Student: The target is the regulatory protein RecX from Eubacteriales: MMRRARDVQSPDLRTLSREELEEVYRKTLDLAAKLLSYRALSASALREKLIDKGCAEEAADYALAYLQEHGFQDDRKYAESTVRSYTRRGYGTLRIRQELRRRGIERDDADAVMEDCEPDLDAMLALLDKRLHGDLSDRKEVNKAVAALQRRGFLWEDIRRALNEYGASIDADFD

The starting nanobody, numbered sequentially along its chain, is: QVQLQESGGGLVQAGGSLRLSCAASGNTSRIFSMGWYRQAPGKEREFVAAILRSGLAKYADSVKGRFTISRDNAKNTVYLQMNSLKPEDTAVYYCASDDDDYWGQGTQVTVSS

Modelled complex:
Amino acid sequence: MMRRARDVQSPDLRTLSREELEEVYRKTLDLAAKLLSYRALSASALREKLIDKGCAEEAADYALAYLQEHGFQDDRKYAESTVRSYTRRGYGTLRIRQELRRRGIERDDADAVMEDCEPDLDAMLALLDKRLHGDLSDRKEVNKAVAALQRRGFLWEDIRRALNEYGASIDADFD
Amino acid sequence: QVQLQESGGGLVQAGGSLRLSCAASGNTSRIFSMGWYRQAPGKEREFVAAILRSGLAKYADSVKGRFTISRDNAKNTVYLQMNSLKPEDTAVYYCASDDDDYWGQGTQVTVSS
Repeated sequence: MMRRARDVQSPDLRTLSREELEEVYRKTLDLAAKLLSYRALSASALREKLIDKGCAEEAADYALAYLQEHGFQDDRKYAESTVRSYTRRGYGTLRIRQELRRRGIERDDADAVMEDCEPDLDAMLALLDKRLHGDLSDRKEVNKAVAALQRRGFLWEDIRRALNEYGASIDADFD
Repeated sequence: QVQLQESGGGLVQAGGSLRLSCAASGNTSRIFSMGWYRQAPGKEREFVAAILRSGLAKYADSVKGRFTISRDNAKNTVYLQMNSLKPEDTAVYYCASDDDDYWGQGTQVTVSS
């Protein structure tokens, strides 16, 4: 059975001298900054990692506040980067919101960054063309293509717009 | 209590490079963060880059991809490598540490067309 990092004891901060307390806070901040140097983390994920490594909650909260105040940790920027990455990979709104939640991004930040998110029309058109090969007449195959787009997290209203655009491109080819 | 000394400024043509240095002296054992700010004539001082003791760095959007901050903790020295310089980068560059409590005197960077 693997030993959890949370089993490591931390000192009771109320019993420390001012100098000892300053050292605990400094060490916690150094660890937080080191963890962020390995990869970007949401505030909640970073806090959880600090607690798991035995840091006192008060010291973890101090470290987070310092890093946020000085711009080294920012959930909004982390969420923006996540949205950009998943959009580039061809995922739709529902999948992107699920990933933001999984990464610990609060609803307010997720809502703010998704407000400017536009679904990738080219990604949807590419998937439609791959499955349909320019043929919209087989309702069964169209329904399968729609289901595939829904599995990537696209909303029906976006899929409907993509179907309309795809159909228009086929009609233009009759020239 | 802490003194910061910038060096490496000068005149350079657009597209060129400069490397700024900032050496800290005095009671340096407590220095956690060091960074660079700049002030162009008639403008407010603006953030450029900062680096923590761990090596974690951040940059202003206007310099990302062109500037690199680095730190030698043994020498208490921070460097700013500035590449692909533009006339808009012309400013006095200031070194600062620990929540901007300590400031250097500044070094002039002038980028000509």

Tutor: All structures and binding effects here are computed, not measured.

Student: The first mutant changes the binder's Phe32 to Leu in CDR1 and Asp99 to Leu in CDR3. What happens?

Tutor: Phe32 packs against target Leu29, Asp30 and Tyr66, while Asp99 hydrogen-bonds to target His70. Predicted affinity increases, and both substitutions are kept. Leu32 meets target Arg26, Leu29 and Tyr66, Leu99 has no stable contact, and binder Ser33 gains a hydrogen bond to Tyr66. Leucine may fit this helical surface better, but neither substitution is isolated.

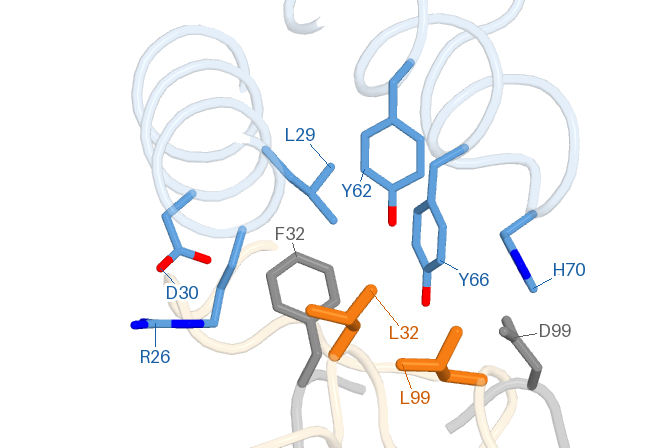
Phe32 to Leu and Asp99 to Leu near target Leu29, Tyr66 and His70, with old side chains gray, new ones orange and target residues blue. Only one of the repeated predictions is pictured each time, with dashes for its possible hydrogen bonds; the text follows the consensus of the predictions, so the two can differ.

Student: What about Arg53 to Ser and Ser54 to Gly, in CDR2?

Tutor: Arg53 forms a salt bridge with target Asp30, despite lying near the positive Arg26, and Ser54 rests on target Ala33. The pair is predicted to weaken binding. Ser53 hydrogen-bonds to Asp30, which Gly54 only grazes. Losing the charge pairing and the packing probably outweighs any relief from repulsion.

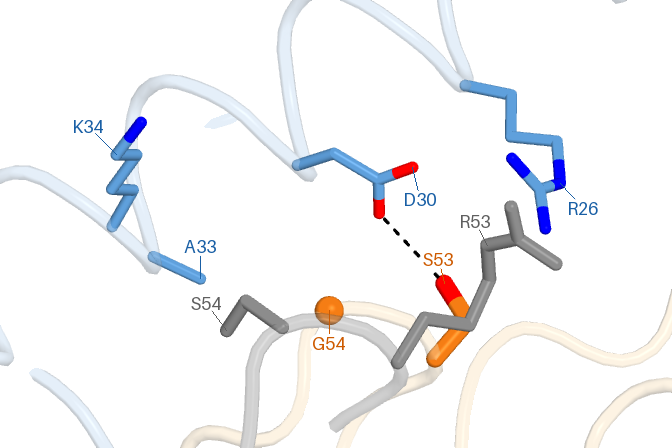
Arg53 to Ser and Ser54 to Gly, with target Arg26, Asp30 and Ala33.

Student: And Arg53 to Lys with Leu99 to Met?

Tutor: Arg53 packs on target Arg26 and bridges to Asp30; Leu99 has no consistent partner. The predicted effect is negative. Met99 reaches target His70, but Lys53 loses the salt bridge while staying near Arg26. Positive charge alone may not replace arginine's reach and broad hydrogen-bonding tip.

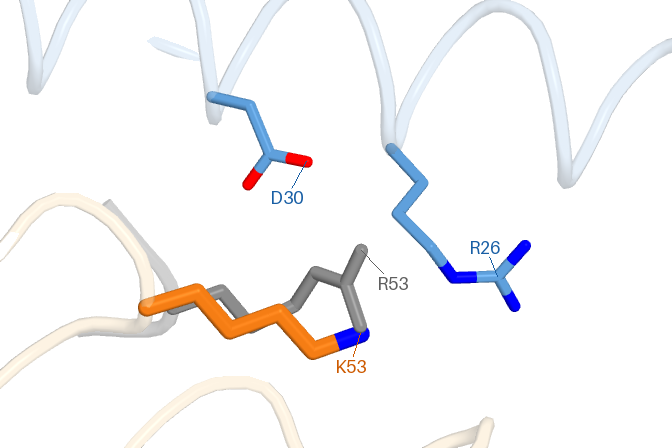
Arg53 to Lys, with target Arg26 and Asp30.

Student: How do Ser54 to Asp and Leu56 to Ala fare?

Tutor: Ser54 touches target Ala33, and Leu56, also in CDR2, lies against target Ala33, Leu36, Ser37 and Phe72. This mutant is expected to be a much weaker binder. It has no reliable pose. Alanine probably leaves that largely hydrophobic patch uncovered, though Asp54 could contribute too.

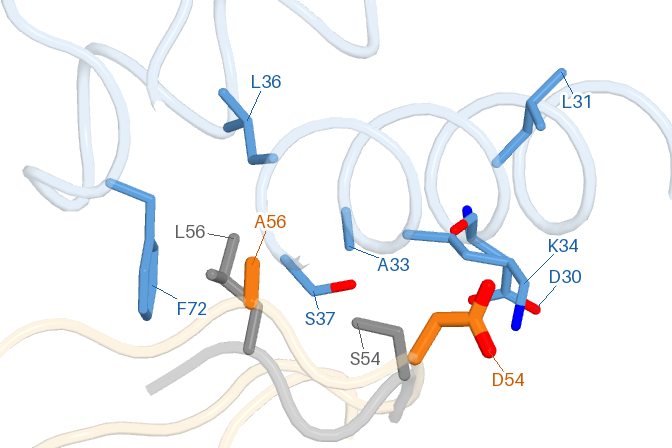
Ser54 to Asp and Leu56 to Ala, with target Ala33, Leu36, Ser37 and Phe72.

Student: Suppose Leu52 goes to Met and Asp98 to Arg.

Tutor: Leu52 in CDR2 packs against target Phe72, and Asp98 in CDR3 brushes target Tyr66 and His70. Predicted affinity decreases sharply. The nanobody cannot be placed with confidence, so the altered shape at 52 and the reversed charge at 98 are both suspects.

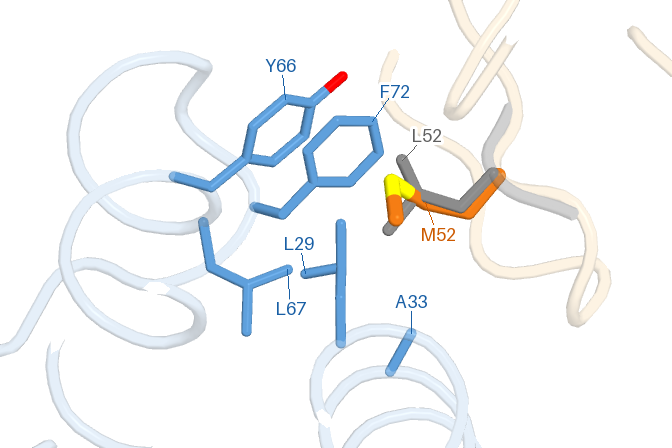
Leu52 to Met, with target Leu29, Tyr66 and Phe72.

Student: What does Ile51 to Pro do?

Tutor: Ile51 in CDR2 hardly touches target Phe72. The substitution is predicted to be strongly deleterious. No dependable pose emerges. Proline restricts the backbone and removes an amide hydrogen, which may distort the base of the loop.

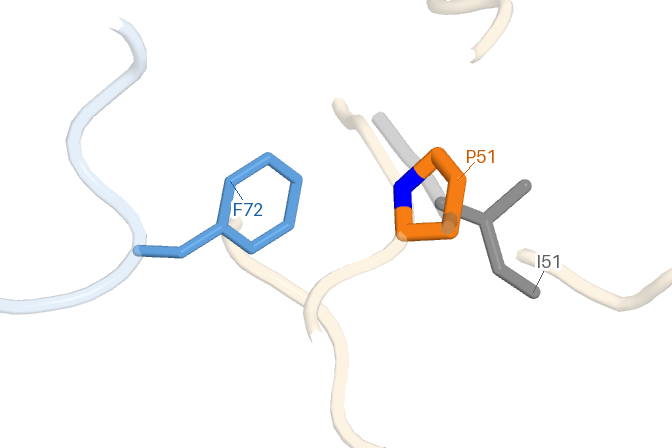
Ile51 to Pro, laid onto the earlier pose, with target Phe72.

Student: And Asp98 to Ala alone?

Tutor: Asp98 makes only glancing contact with target Tyr66 and His70. The predicted effect is strongly negative. Ala98 still grazes Tyr66, and so small a contact change does not explain the result. The carboxylate may supply a polar interaction or support CDR3.

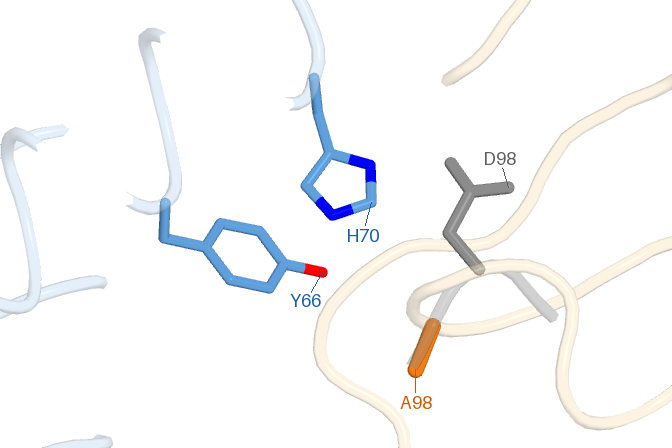
Asp98 to Ala, with target Tyr66 and His70.

Student: What about Ser54 to Glu?

Tutor: Ser54 sits against target Ala33. The substitution is predicted to strengthen binding and joins the best design so far. Glu54 packs on target Asp30 and Lys34. Its length probably lets it cover more of the helix, and its charge may suit Lys34, although no salt bridge appears.

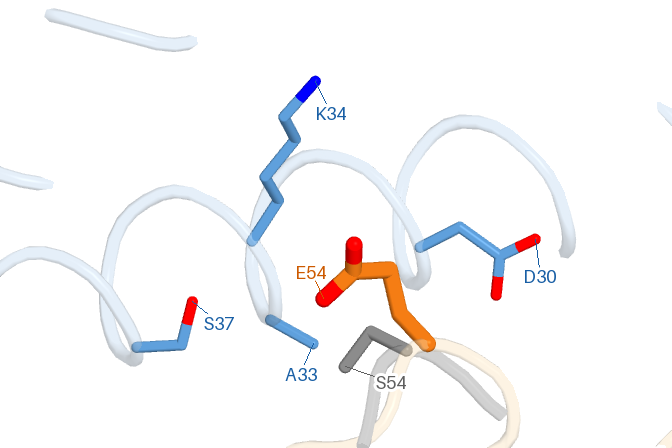
Ser54 to Glu, with target Asp30, Ala33 and Lys34.

Student: How about Leu52 to Lys?

Tutor: Leu52 rests on the ring of target Phe72. The mutant is expected to be a far weaker binder. Its placement is uncertain. Burying a charge there is probably costly, and the earlier methionine mutant hints that leucine's branched shape matters too.

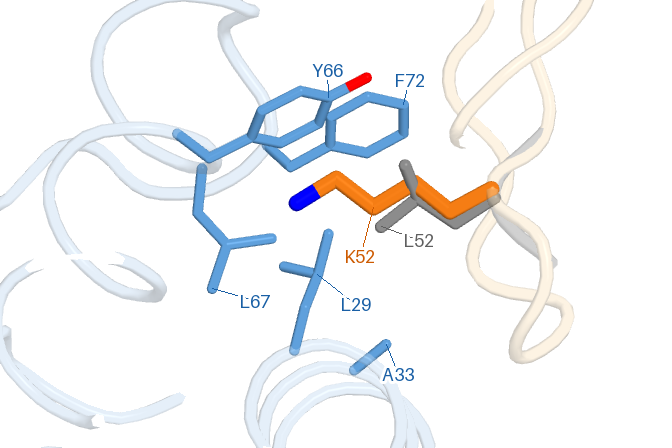
Leu52 to Lys, laid onto the earlier pose, with target Leu29, Tyr66 and Phe72.

Student: And Ile51 to Gly?

Tutor: Ile51 only skims target Phe72. Predicted affinity decreases. Gly51 skims it too, and binder Leu52 gains contact with target Ala33, so the contacts do not explain the loss. Together with the proline result, this suggests that isoleucine supports CDR2 from within.

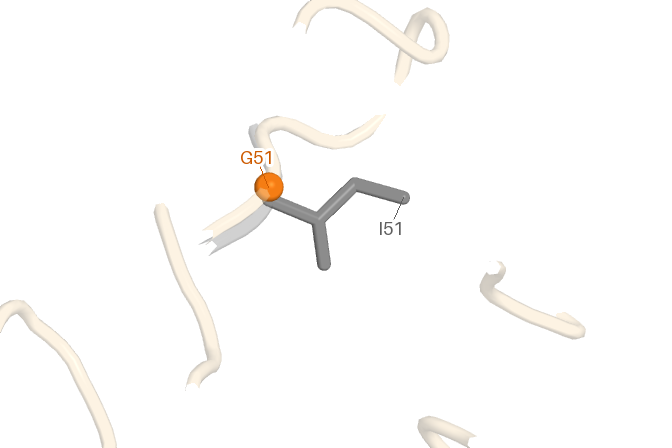
Ile51 to Gly, with no target residue close enough to draw.

Student: In CDR1, what do Arg30 to Ser and Leu32 to Tyr do?

Tutor: Binder Arg30 forms a salt bridge with target Glu22, and Leu32 contacts target Arg26, Leu29 and Tyr66. The pair is predicted to weaken binding greatly. Ser30 has no lasting contact. Tyr32 keeps Leu29 and Tyr66 and hydrogen-bonds to target Asp30, but leaves Arg26. A hydrogen bond from binder Asp98 to Tyr66, present in the best design so far, also disappears. The lost bridge or the bulky ring could be responsible.

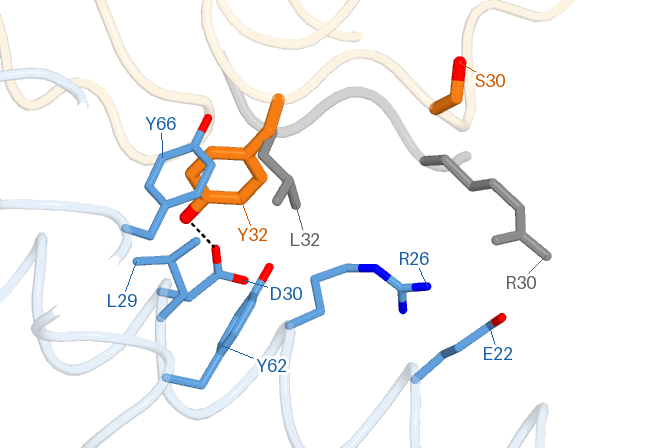
Arg30 to Ser and Leu32 to Tyr, with target Glu22, Arg26, Leu29, Asp30 and Tyr66.

Student: What about Ser29 to Asp and Ser33 to Asp in the same loop?

Tutor: Ser29 grazes target Arg26, while Ser33 hydrogen-bonds to target Tyr66. Predicted affinity falls steeply. Asp29 still only grazes Arg26, Asp33 shifts to target His70 and Phe72, and binder Leu52 picks up target Ala33. Tyr66 loses its hydrogen bonds from binder positions 33 and 98. That loss, or a charge beside Phe72, may account for the drop.

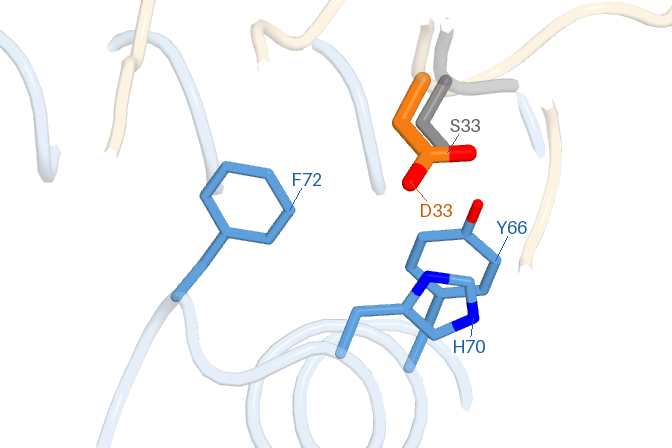
Ser33 to Asp, with target Tyr66, His70 and Phe72.

Student: And Lys58 to Asn with Leu99 to Ser?

Tutor: Lys58 in CDR2 hydrogen-bonds to the backbone of target His70 and packs on Gly71 and Phe72. Leu99 by now touches His70. The pair is predicted to be neutral and is not kept. Asn58 bonds to the Gly71 backbone and retains Phe72, Ser99 has no regular contact, and binder Glu54 adds target Ala33. One backbone bond seems to replace another, and Leu99 may contribute little.

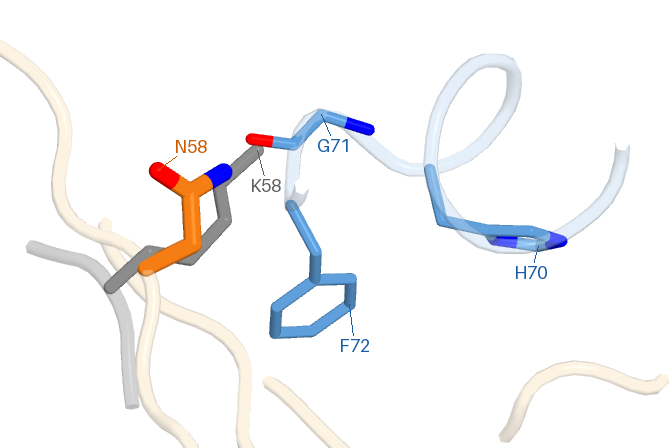
Lys58 to Asn, with target His70, Gly71 and Phe72.

Student: What happens with Ser33 to Met and Lys58 to Arg?

Tutor: Ser33 hydrogen-bonds to target Tyr66, and Lys58 holds the target loop through the His70 backbone, Gly71 and Phe72. The predicted effect is positive, and both substitutions carry forward. Met33 packs against His70 and Phe72, and Arg58 preserves lysine's contacts. Binder Glu54 gains target Ala33, while Leu99 leaves His70. Uncharged methionine plausibly suits those rings better than aspartate, but Arg58 may share the credit.

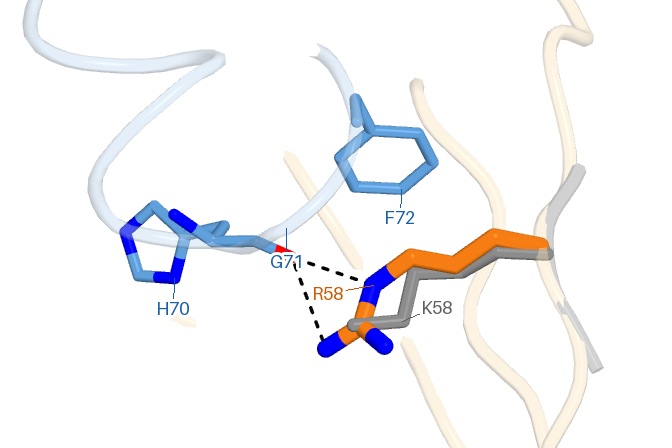
Lys58 to Arg, with target His70, Gly71 and Phe72.

Student: And Arg30 to Lys with Arg58 to Tyr?

Tutor: Binder Arg30 now lacks a persistent contact, while Arg58 bonds to the target's His70 backbone and lies on Gly71 and Phe72. This mutant is predicted to be highly deleterious. It yields no trustworthy pose. Tyrosine may fit the loop less well than lysine, asparagine or arginine, though Lys30 cannot be ruled out.

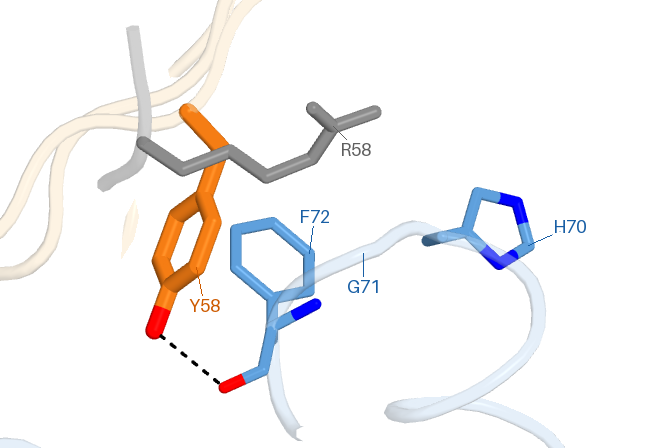
Arg58 to Tyr, with target His70, Gly71 and Phe72.

Student: Which design is best overall?

Tutor: The one carrying Phe32 to Leu, Ser33 to Met, Ser54 to Glu, Lys58 to Arg and Asp99 to Leu. It is expected to be a much stronger binder than the start, with moderate confidence in its modelled interface.

Its sequence is: QVQLQESGGGLVQAGGSLRLSCAASGNTSRILMMGWYRQAPGKEREFVAAILREGLARYADSVKGRFTISRDNAKNTVYLQMNSLKPEDTAVYYCASDLDDYWGQGTQVTVSS

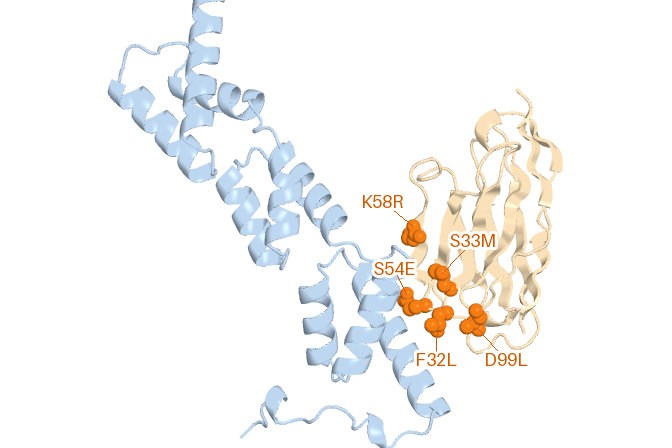
The final complex, with the target pale blue, the binder pale orange and side chains that differ from the start as orange spheres.

Student: What does this target want from a binder?

Tutor: The predictions favor hydrophobic side chains across its helices and adjoining loop: binder Leu32 on target Leu29 and Tyr66, Met33 on His70 and Phe72, Leu52 on Phe72, and Leu56 on Ala33, Leu36 and Phe72. Around these, they favor binder Arg53 paired with target Asp30, Glu54 reaching Lys34, a hydrogen-bond donor such as Arg58 at the loop backbone, and Asp98 bonded to Tyr66. Binder position 99 appears more tolerant.

They disfavor replacing binder Ile51 with proline or glycine, putting lysine at 52, or removing the carboxylate at 98. With less certainty, since these substitutions come in pairs, they also argue against replacing Arg30 or Arg53, shrinking Leu56, putting aspartate at 33, and placing tyrosine at 32 or 58.